Side-chain changes in a minibinder modelled against a Pseudomonadales thioesterase

The starting design was a 93-residue minibinder that laid its β-strands against helices, strands and loops of a thioesterase from Pseudomonadales. All structures and binding effects described here were computed, and none is an experimental finding.

Target sequence: MELGMTLEEITSEGLIVRLPYSDKIVGNPDTGVIHGGAITSLMDQSCGLAVAQAIAPDFDITPTIDLRIDYMKPAEPGKDVYAYVEAYRKTRSVVFARGVAYQTNREDPIAHCVANFMRMGLSKVPWKSNKKDEGAAQ

Starting design: GVRVLILSHGDRTLIRLRITFRDDDGDVIVVDIAGAFQRPDPKPGKPDYKVTVDVEEHRDDDGDTYFTITITIKFDDGDTLEPTAELYKERHQ

Co-folded model of the target and the binder:
Amino acid sequence: MELGMTLEEITSEGLIVRLPYSDKIVGNPDTGVIHGGAITSLMDQSCGLAVAQAIAPDFDITPTIDLRIDYMKPAEPGKDVYAYVEAYRKTRSVVFARGVAYQTNREDPIAHCVANFMRMGLSKVPWKSNKKDEGAAQ
Amino acid sequence: GVRVLILSHGDRTLIRLRITFRDDDGDVIVVDIAGAFQRPDPKPGKPDYKVTVDVEEHRDDDGDTYFTITITIKFDDGDTLEPTAELYKERHQ
Repeated sequence: MELGMTLEEITSEGLIVRLPYSDKIVGNPDTGVIHGGAITSLMDQSCGLAVAQAIAPDFDITPTIDLRIDYMKPAEPGKDVYAYVEAYRKTRSVVFARGVAYQTNREDPIAHCVANFMRMGLSKVPWKSNKKDEGAAQ
Repeated sequence: GVRVLILSHGDRTLIRLRITFRDDDGDVIVVDIAGAFQRPDPKPGKPDYKVTVDVEEHRDDDGDTYFTITITIKFDDGDTLEPTAELYKERHQ
């Protein structure tokens, strides 16, 4: 599970997550072909991060309702995989996310993903840091 | 067990947690949690995050099972997040 993902970019529109090429994600060591499960994990986790961004500053239980990944072409061995993901619609109870996995050009993806996540609602207590002296200014 | 994904960029940190535990009946419960926060003074270098999870099982007056889940995230600069959630066990049917 420790795939070495890094958050490369946060914008108002979406996120870019990098999955570094390594022996941890190789499905066939003779060819270096990336395991399909690694791409699935990248997209699932990246869409979940888009949910985290979309519900800020809330902290919530957000089970996956549905996840669909269309694999369009194999990933090239020896190259990192990037995910661009965005939460494109947020209702009171659901966050709708989508994304692509790509290596060189986001407009030539290796996989496309759509995912929906429930927002279950935590208690009404506001999320905040427990850092000391947080209330000193008001 | 807890599987943790905490990724940062700039002053924004995004969190995805998958909490797996066994209740008193022996059933395996999986909880997915998402959150985001800003750290005013993010530490450079290699931040060390420590995540602990406390799960308490309860029954309400109607006999329904629910869990109180407390997550503590400690950062190496002394900052701590401690969100709490309640989750009712889903009934079969």

Binder Leu5, Leu7 and Leu14 gathered around target Leu49, while binder His9, Arg12 and Arg16 supplied hydrogen bonds. In strand 3, binder Asp32 and Ala34 paired through their backbones with target Thr62 and Asp60. Strand 6 rested against target Phe59, Ile61 and Trp127. Each variant was made from the running best, initially this design, and compared with it. All changes were in the binder.

(1) V28P, T65I and T80V altered two positions without steady target contacts, plus Thr80, which grazed target residues 129–131. The predicted effect was neutral, and the starting design was retained. Binder Val80 settled against target Asn130, apparently to little effect, while the other two positions stayed out of the interface.

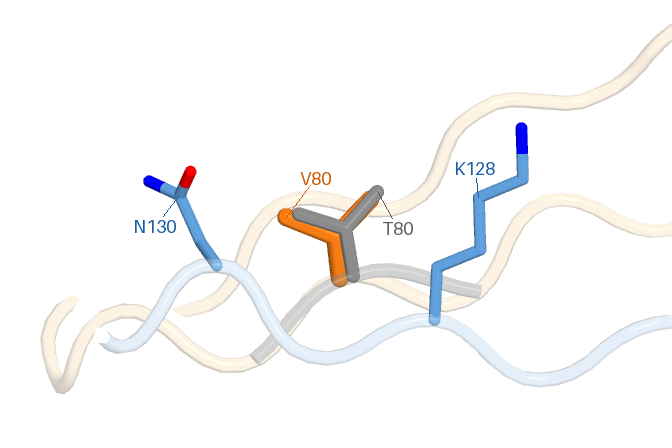
T80V beside target Lys128 and Asn130, with the old side chain gray, the new one orange and target residues blue. Here and below, any dashes link polar atoms that lie close in one sampled model; the text counts only contacts that most of the models share.

(2) L5F, Q38L and L81I came next. Leu5 had touched target Gln45 and Leu49, Leu81 had touched target Trp127, and Gln38 had no steady partner. Affinity was expected to stay about the same, and the variant was not kept. Binder Phe5 added target Met5 to its contacts and Ile81 stayed on target Trp127, suggesting that both sites accepted other hydrophobic shapes.

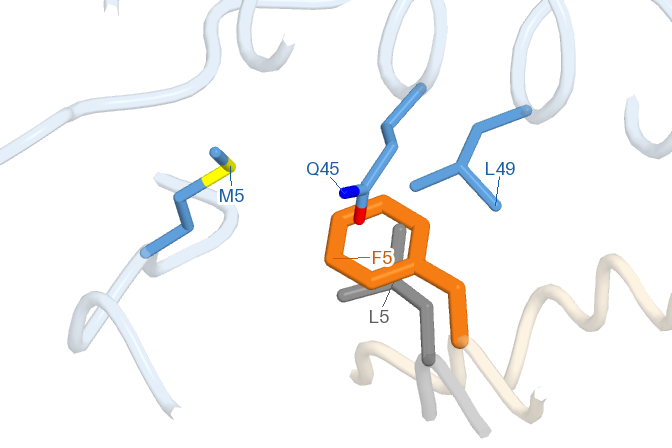
L5F with target Met5, Gln45 and Leu49.

(3) L7I, A34M and E82Y replaced Leu7, which lay against target Met5, Thr6, Leu7 and Leu49; Ala34, against target Ala52 and Thr62; and the peripheral Glu82. The variant was computed to be strongly unfavorable. Binder Ile7 lost target Met5, and Met34 extended to target Gly48, Val51 and Phe117. Binder Arg16 left target Thr62 and Phe117 for Asp44, so the methionine may have crowded a site suited to alanine.

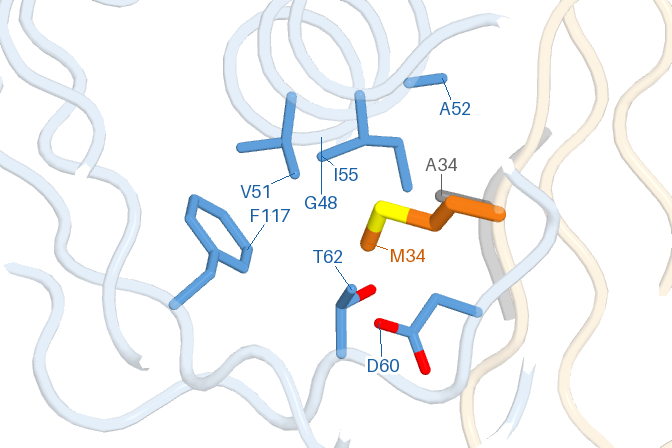
A34M among target Gly48, Val51, Ala52, Thr62 and Phe117.

(4) P42K, in a loop with no steady target contact, was paired with T80V at the interface edge. No appreciable effect was predicted, and neither change was carried forward. Binder Val80 only brushed target Ser129 and Asn130, consistent with a minor role for this position.

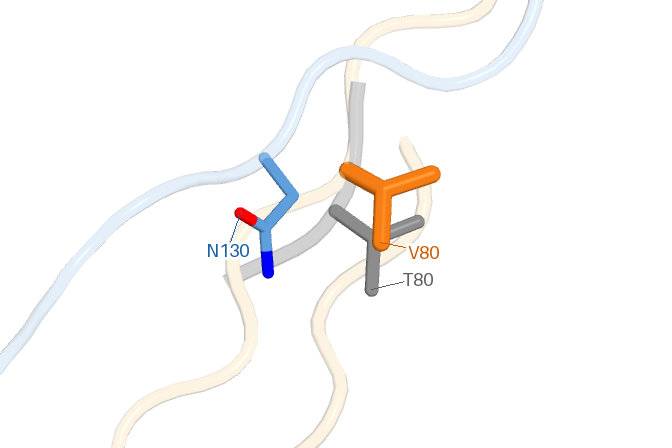
T80V near target Asn130.

(5) I33R, A34Y and G35V changed three consecutive residues in strand 3. Ile33 had contacted target Phe59 and Ile61, Ala34 had paired with target Asp60, and Gly35 had skimmed target Ala52, Asp58 and Phe59. The predicted effect was strongly negative. The binder could not be placed reliably, leaving no new contacts to interpret; added bulk and charge may have prevented backbone pairing.

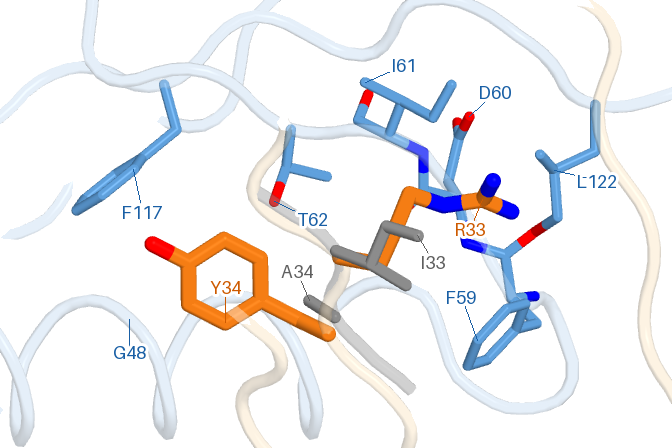
A34Y and I33R laid onto the earlier design's pose, near target Phe59, Asp60, Ile61 and Thr62.

(6) S8W, V31L and A34W enlarged Ser8, which grazed target Leu7; Val31, which touched target Ile61; and Ala34, beside target Ala52 and Thr62. Together they were expected to reduce affinity greatly. Binder Trp34 reached target Gln45, Gly48 and Leu49, but binder Leu7, Leu14 and Arg16 each lost a contact. The large ring plausibly gained its contacts by disturbing neighboring packing.

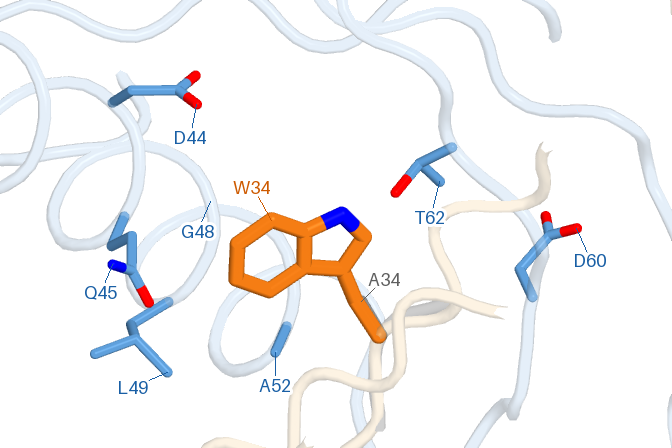
A34W with target Gln45, Gly48, Leu49, Ala52 and Thr62.

(7) H9K, L81W and T84V were combined. His9 had hydrogen-bonded to the backbone of target Leu7 and Glu8, Leu81 had met target Trp127, and Thr84 had brushed target Ser123. The variant was computed to be neutral and was set aside. Binder Lys9 kept only the bond to target Glu8, while Trp81 spread over target Phe59, Trp127 and Lys128. Gains and losses may have cancelled.

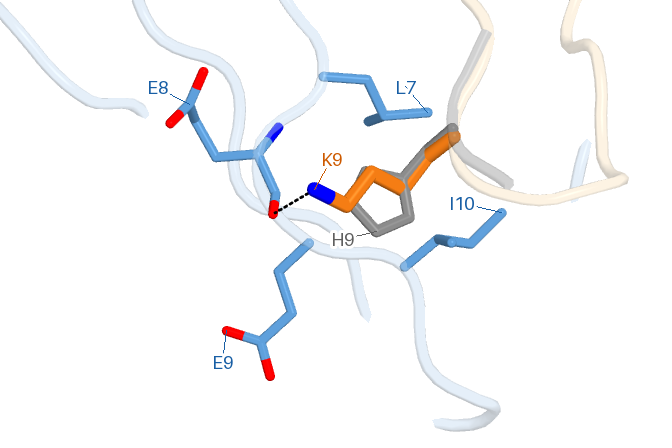
H9K alongside target Leu7, Glu8, Glu9 and Ile10.

(8) S8M altered the marginal Ser8, and L14I reshaped a side chain nestled among target Leu7, Leu15, Leu49 and Gln53. The predicted effect was negative. Binder Met8 remained marginal, Ile14 lost target Gln53, and binder Arg16 moved from target Thr62 to Asp44. A β-branched residue may have fitted position 14 less well, although S8M could also have contributed.

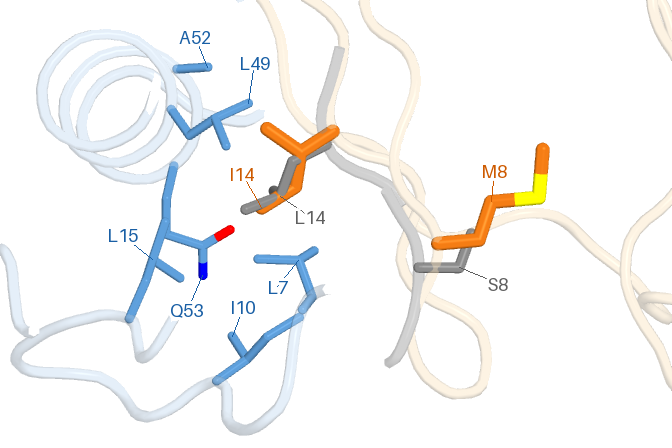
L14I and S8M with target Leu7, Leu15, Leu49 and Gln53.

(9) I15L and F37L placed leucines where Ile15 had lightly touched target Leu49 and Ala52, and Phe37 had rested on target Trp127. Predicted affinity was essentially unchanged, so the starting design remained the running best. Binder Leu15 met target Phe59 and Leu37 held target Trp127, suggesting that the latter contact did not require an aromatic ring.

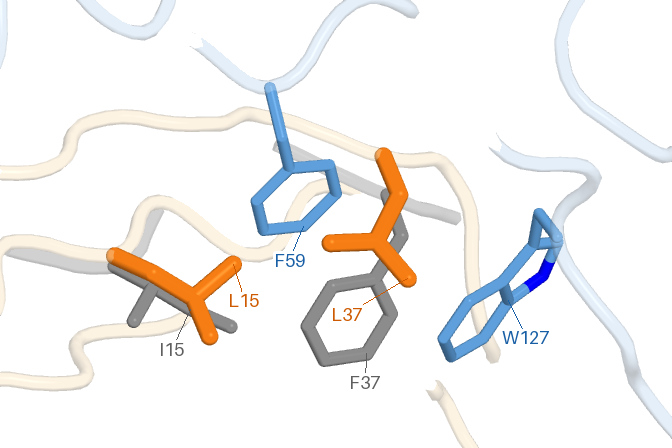
I15L and F37L with target Phe59 and Trp127.

(10) L14Y, A34F and F37I replaced residues whose partners included target Leu49, Ala52 and Trp127, respectively. This combination was computed to be unfavorable. Binder Phe34 reached target Val51 and Phe117, and binder Arg16 and Arg18 formed salt bridges with target Asp44. However, binder positions 7 and 14 both lost target Leu49, and uncovering that hydrophobic residue may have outweighed the gains.

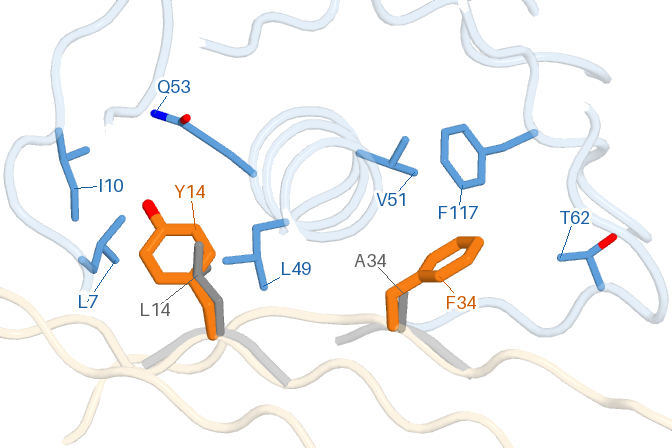
A34F and L14Y with target Leu7, Leu49, Val51, Gln53 and Phe117.

(11) L7Y, D79L and L87A affected Leu7, in the cluster around target Leu49; Asp79, hydrogen-bonded to target Ser129; and Leu87, on target Ile61. They were expected to reduce affinity sharply. Binder Tyr7 kept the same partners, but binder Leu5 lost target Leu49, Leu79 lacked the hydrogen bond, and Ala87 hardly reached target Ile61. Any of these losses could have mattered.

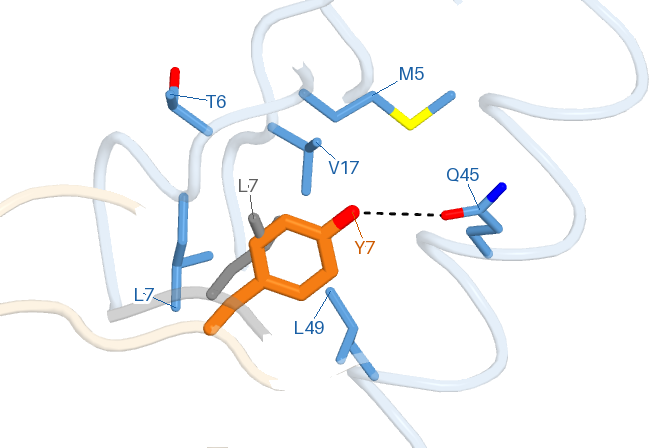
L7Y among target Met5, Thr6, Leu7 and Leu49.

(12) D32T, D41K and L81W changed Asp32, backbone-paired with target Thr62; Asp41, a loop residue without steady contacts; and Leu81, on target Trp127. The predicted effect was positive, and this variant became the running best. Binder Thr32 kept the pairing, Trp81 had no steady partner, and Arg16 exchanged target Thr62 and Phe117 for bonds to target Asp44 and Gln45, including a salt bridge. In this model, binder Glu86 and Glu90 paired with the target backbone between Leu122 and Trp127. Threonine's preference for strands, or the removal of a negative charge near target Asp60, may have helped, but no change was isolated. The arginine's move was an insufficient explanation, since similar moves had accompanied unfavorable variants.

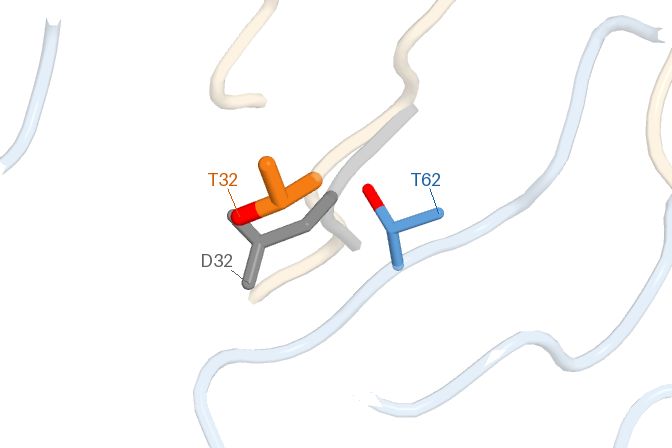
D32T at target Thr62, with the old binder laid onto the new pose.

(13) L14Y and I33F introduced rings where Leu14 had contacted target Leu7, Ile10, Leu15, Leu49 and Gln53, and Ile33 had contacted target Ile61. The pair was computed to be highly unfavorable. The binder shifted, and its Phe33 gained target Phe59 while its Phe37 lost it. As in variant 10, binder positions 7 and 14 released target Leu49, suggesting that tyrosine fitted this cluster poorly.

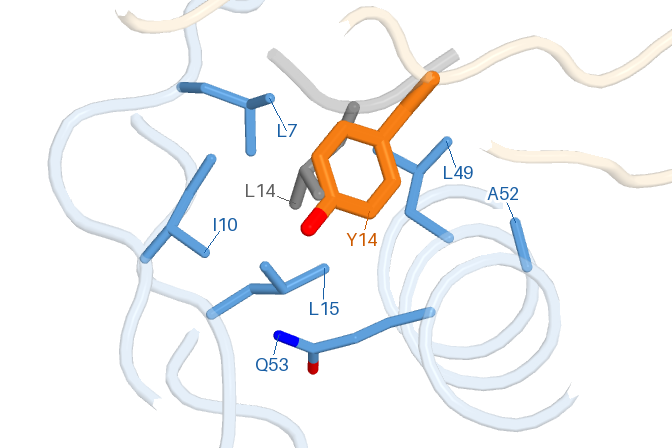
L14Y with target Leu7, Ile10, Leu15, Leu49 and Gln53.

(14) S8W, I33N and Q93N altered Ser8, just touching target Leu7; Ile33, on target Ile61; and the terminal Gln93, which had no steady partner. A large negative effect was predicted. The binder moved, and its His9 lost the hydrogen bond to target Leu7, while Trp8 remained marginal. Placing polar Asn33 against target Phe59 and Ile61 may have been costly, as may the bulk at binder position 8.

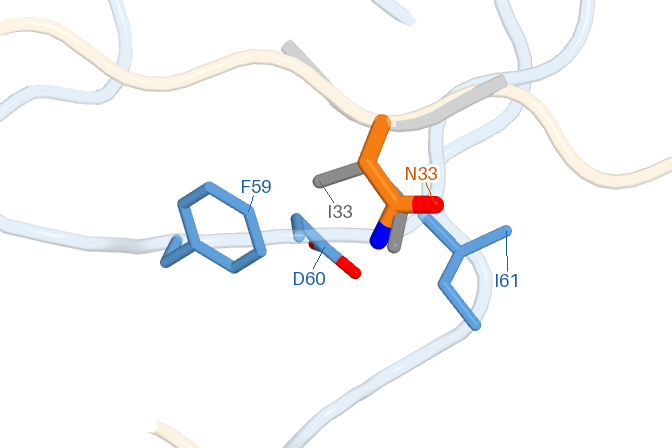
I33N near target Phe59, Asp60 and Ile61, with the old binder laid onto the new pose.

(15) R16H and E86Y replaced Arg16, bonded to target Asp44 and Gln45, and Glu86, backbone-paired with target Leu122, Lys124 and Val125. The variant was expected to reduce affinity substantially. In a shifted pose, binder His16 retained only its contact with target Gly48, and Tyr86 lost the pairing. Histidine, shorter and mostly uncharged, probably could not stand in for arginine, though either loss might explain the result.

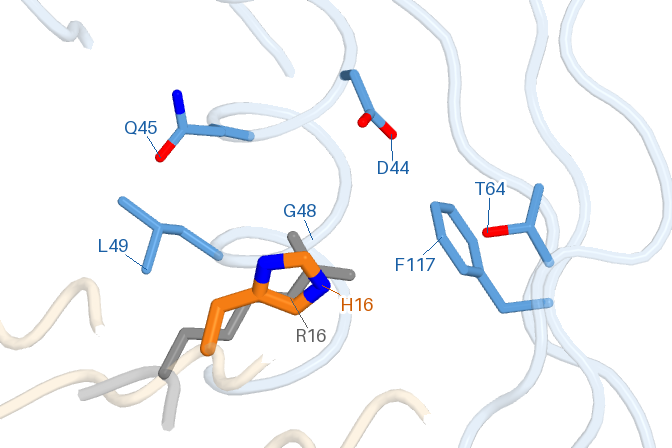
R16H with target Asp44, Gln45 and Gly48.

(16) I33P and E90H changed Ile33, on target Ile61, and Glu90, backbone-paired with target Trp127. The computed effect was neutral, and the running best was kept. The binder repositioned, with Pro33 on target Phe59 and His90 lacking steady contact. The contacts did not explain why this was tolerated.

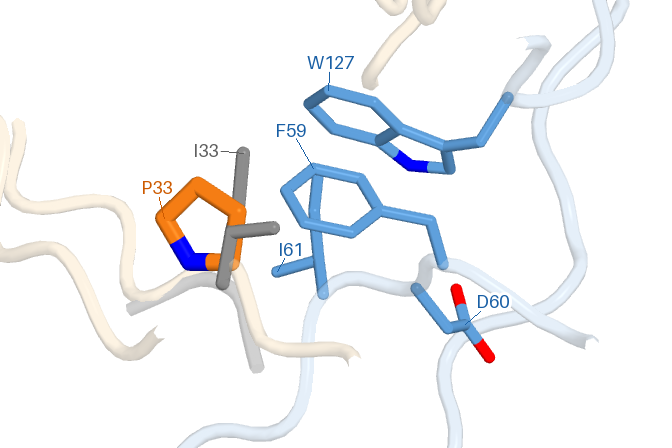
I33P with target Phe59, Asp60, Ile61 and Trp127, the old binder laid onto the new pose.

(17) R16K, A36F and L87N involved Arg16, bonded to target Asp44 and Gln45; Ala36, loosely adjoining target Ala56 and its neighbors; and Leu87, now on target Trp127. The variant was computed to be very unfavorable. The pose shifted, and binder Lys16 kept the salt bridge but lost target Gln45 and Gly48. Binder Phe36 met target Ala56, and Asn87 left target Trp127 for Ile61. Charge alone may have been insufficient at position 16, or the lost leucine packing may have dominated.

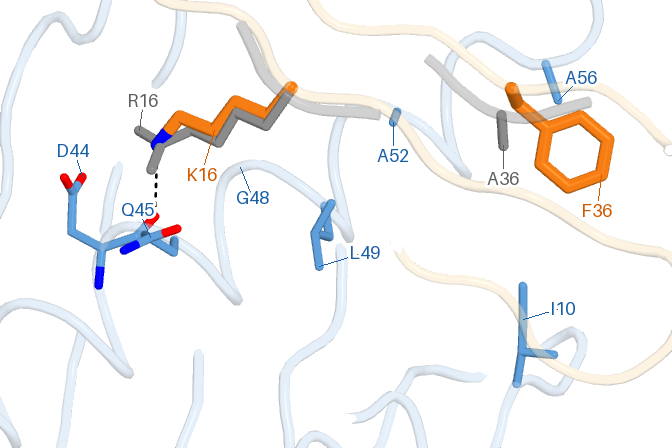
R16K and A36F near target Asp44, Gln45, Gly48 and Ala56, with the old binder laid onto the new pose.

(18) T52D in strand 4 and P83V in strand 6 replaced residues that had no steady target contact in the running best. The changes were expected to enhance affinity, and both were carried forward. Binder Asp52 remained outside the interface and Val83 only grazed target Leu122, so direct contacts did not account for the gain. Replacing proline may have regularized strand 6, although the two changes were not separated.

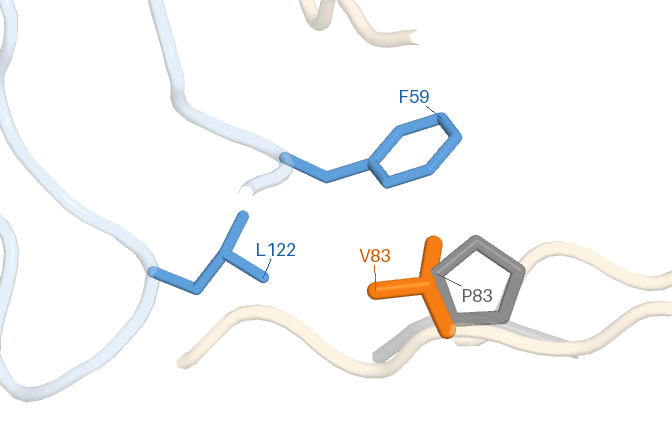
P83V near target Phe59 and Leu122.

Variant 18 was the overall best. It carried D32T, D41K, T52D, L81W and P83V, had a confidently modelled interface, and was computed to be far more favorable than the starting design.

Final design: GVRVLILSHGDRTLIRLRITFRDDDGDVIVVTIAGAFQRPKPKPGKPDYKVDVDVEEHRDDDGDTYFTITITIKFDDGDTWEVTAELYKERHQ

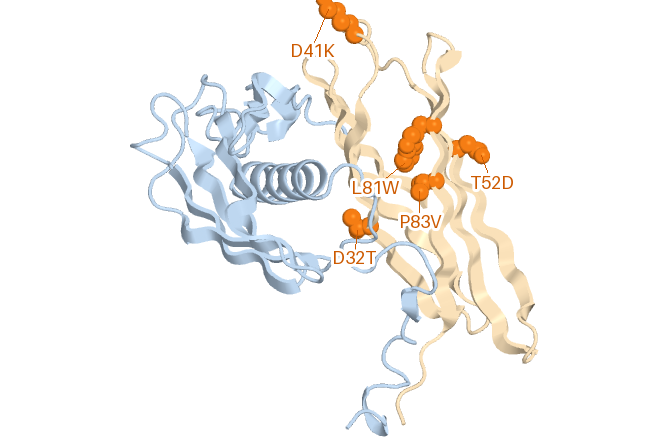
The final complex, with the target pale blue, the binder pale orange and side chains that differ from the start as orange spheres.

The predictions favored a binder that paired with two stretches of target backbone. Binder Thr32 and Ala34 bonded to target Thr62 and Asp60, while binder Glu86, Tyr88 and Glu90 ran along target residues 122–127. Hydrophobic packing surrounded these bonds: binder Ile15, Phe37 and Trp81 on target Phe59; binder Val31 and Ile33 on target Ile61; and binder Ile29, Phe67 and Leu87 on target Trp127. Both gains included a strand-favoring, β-branched residue, at binder position 32 or 83.

Because changes always came in groups, preferences at single positions remained inferences. On the binder, the predictions favored leucines at 7 and 14 to cover target Leu49, arginine at 16 to reach target Asp44 and Gln45, small residues at 8 and 34, a nonpolar, nonaromatic residue at 33, and leucine at 87. Positions 5, 37 and 81 tolerated hydrophobic exchanges. The predictions disfavored variants that enlarged positions 8 or 34, put polar or aromatic residues at 33, shortened Arg16, or replaced the leucines at 7, 14 or 87, even when the new side chain touched more of the target.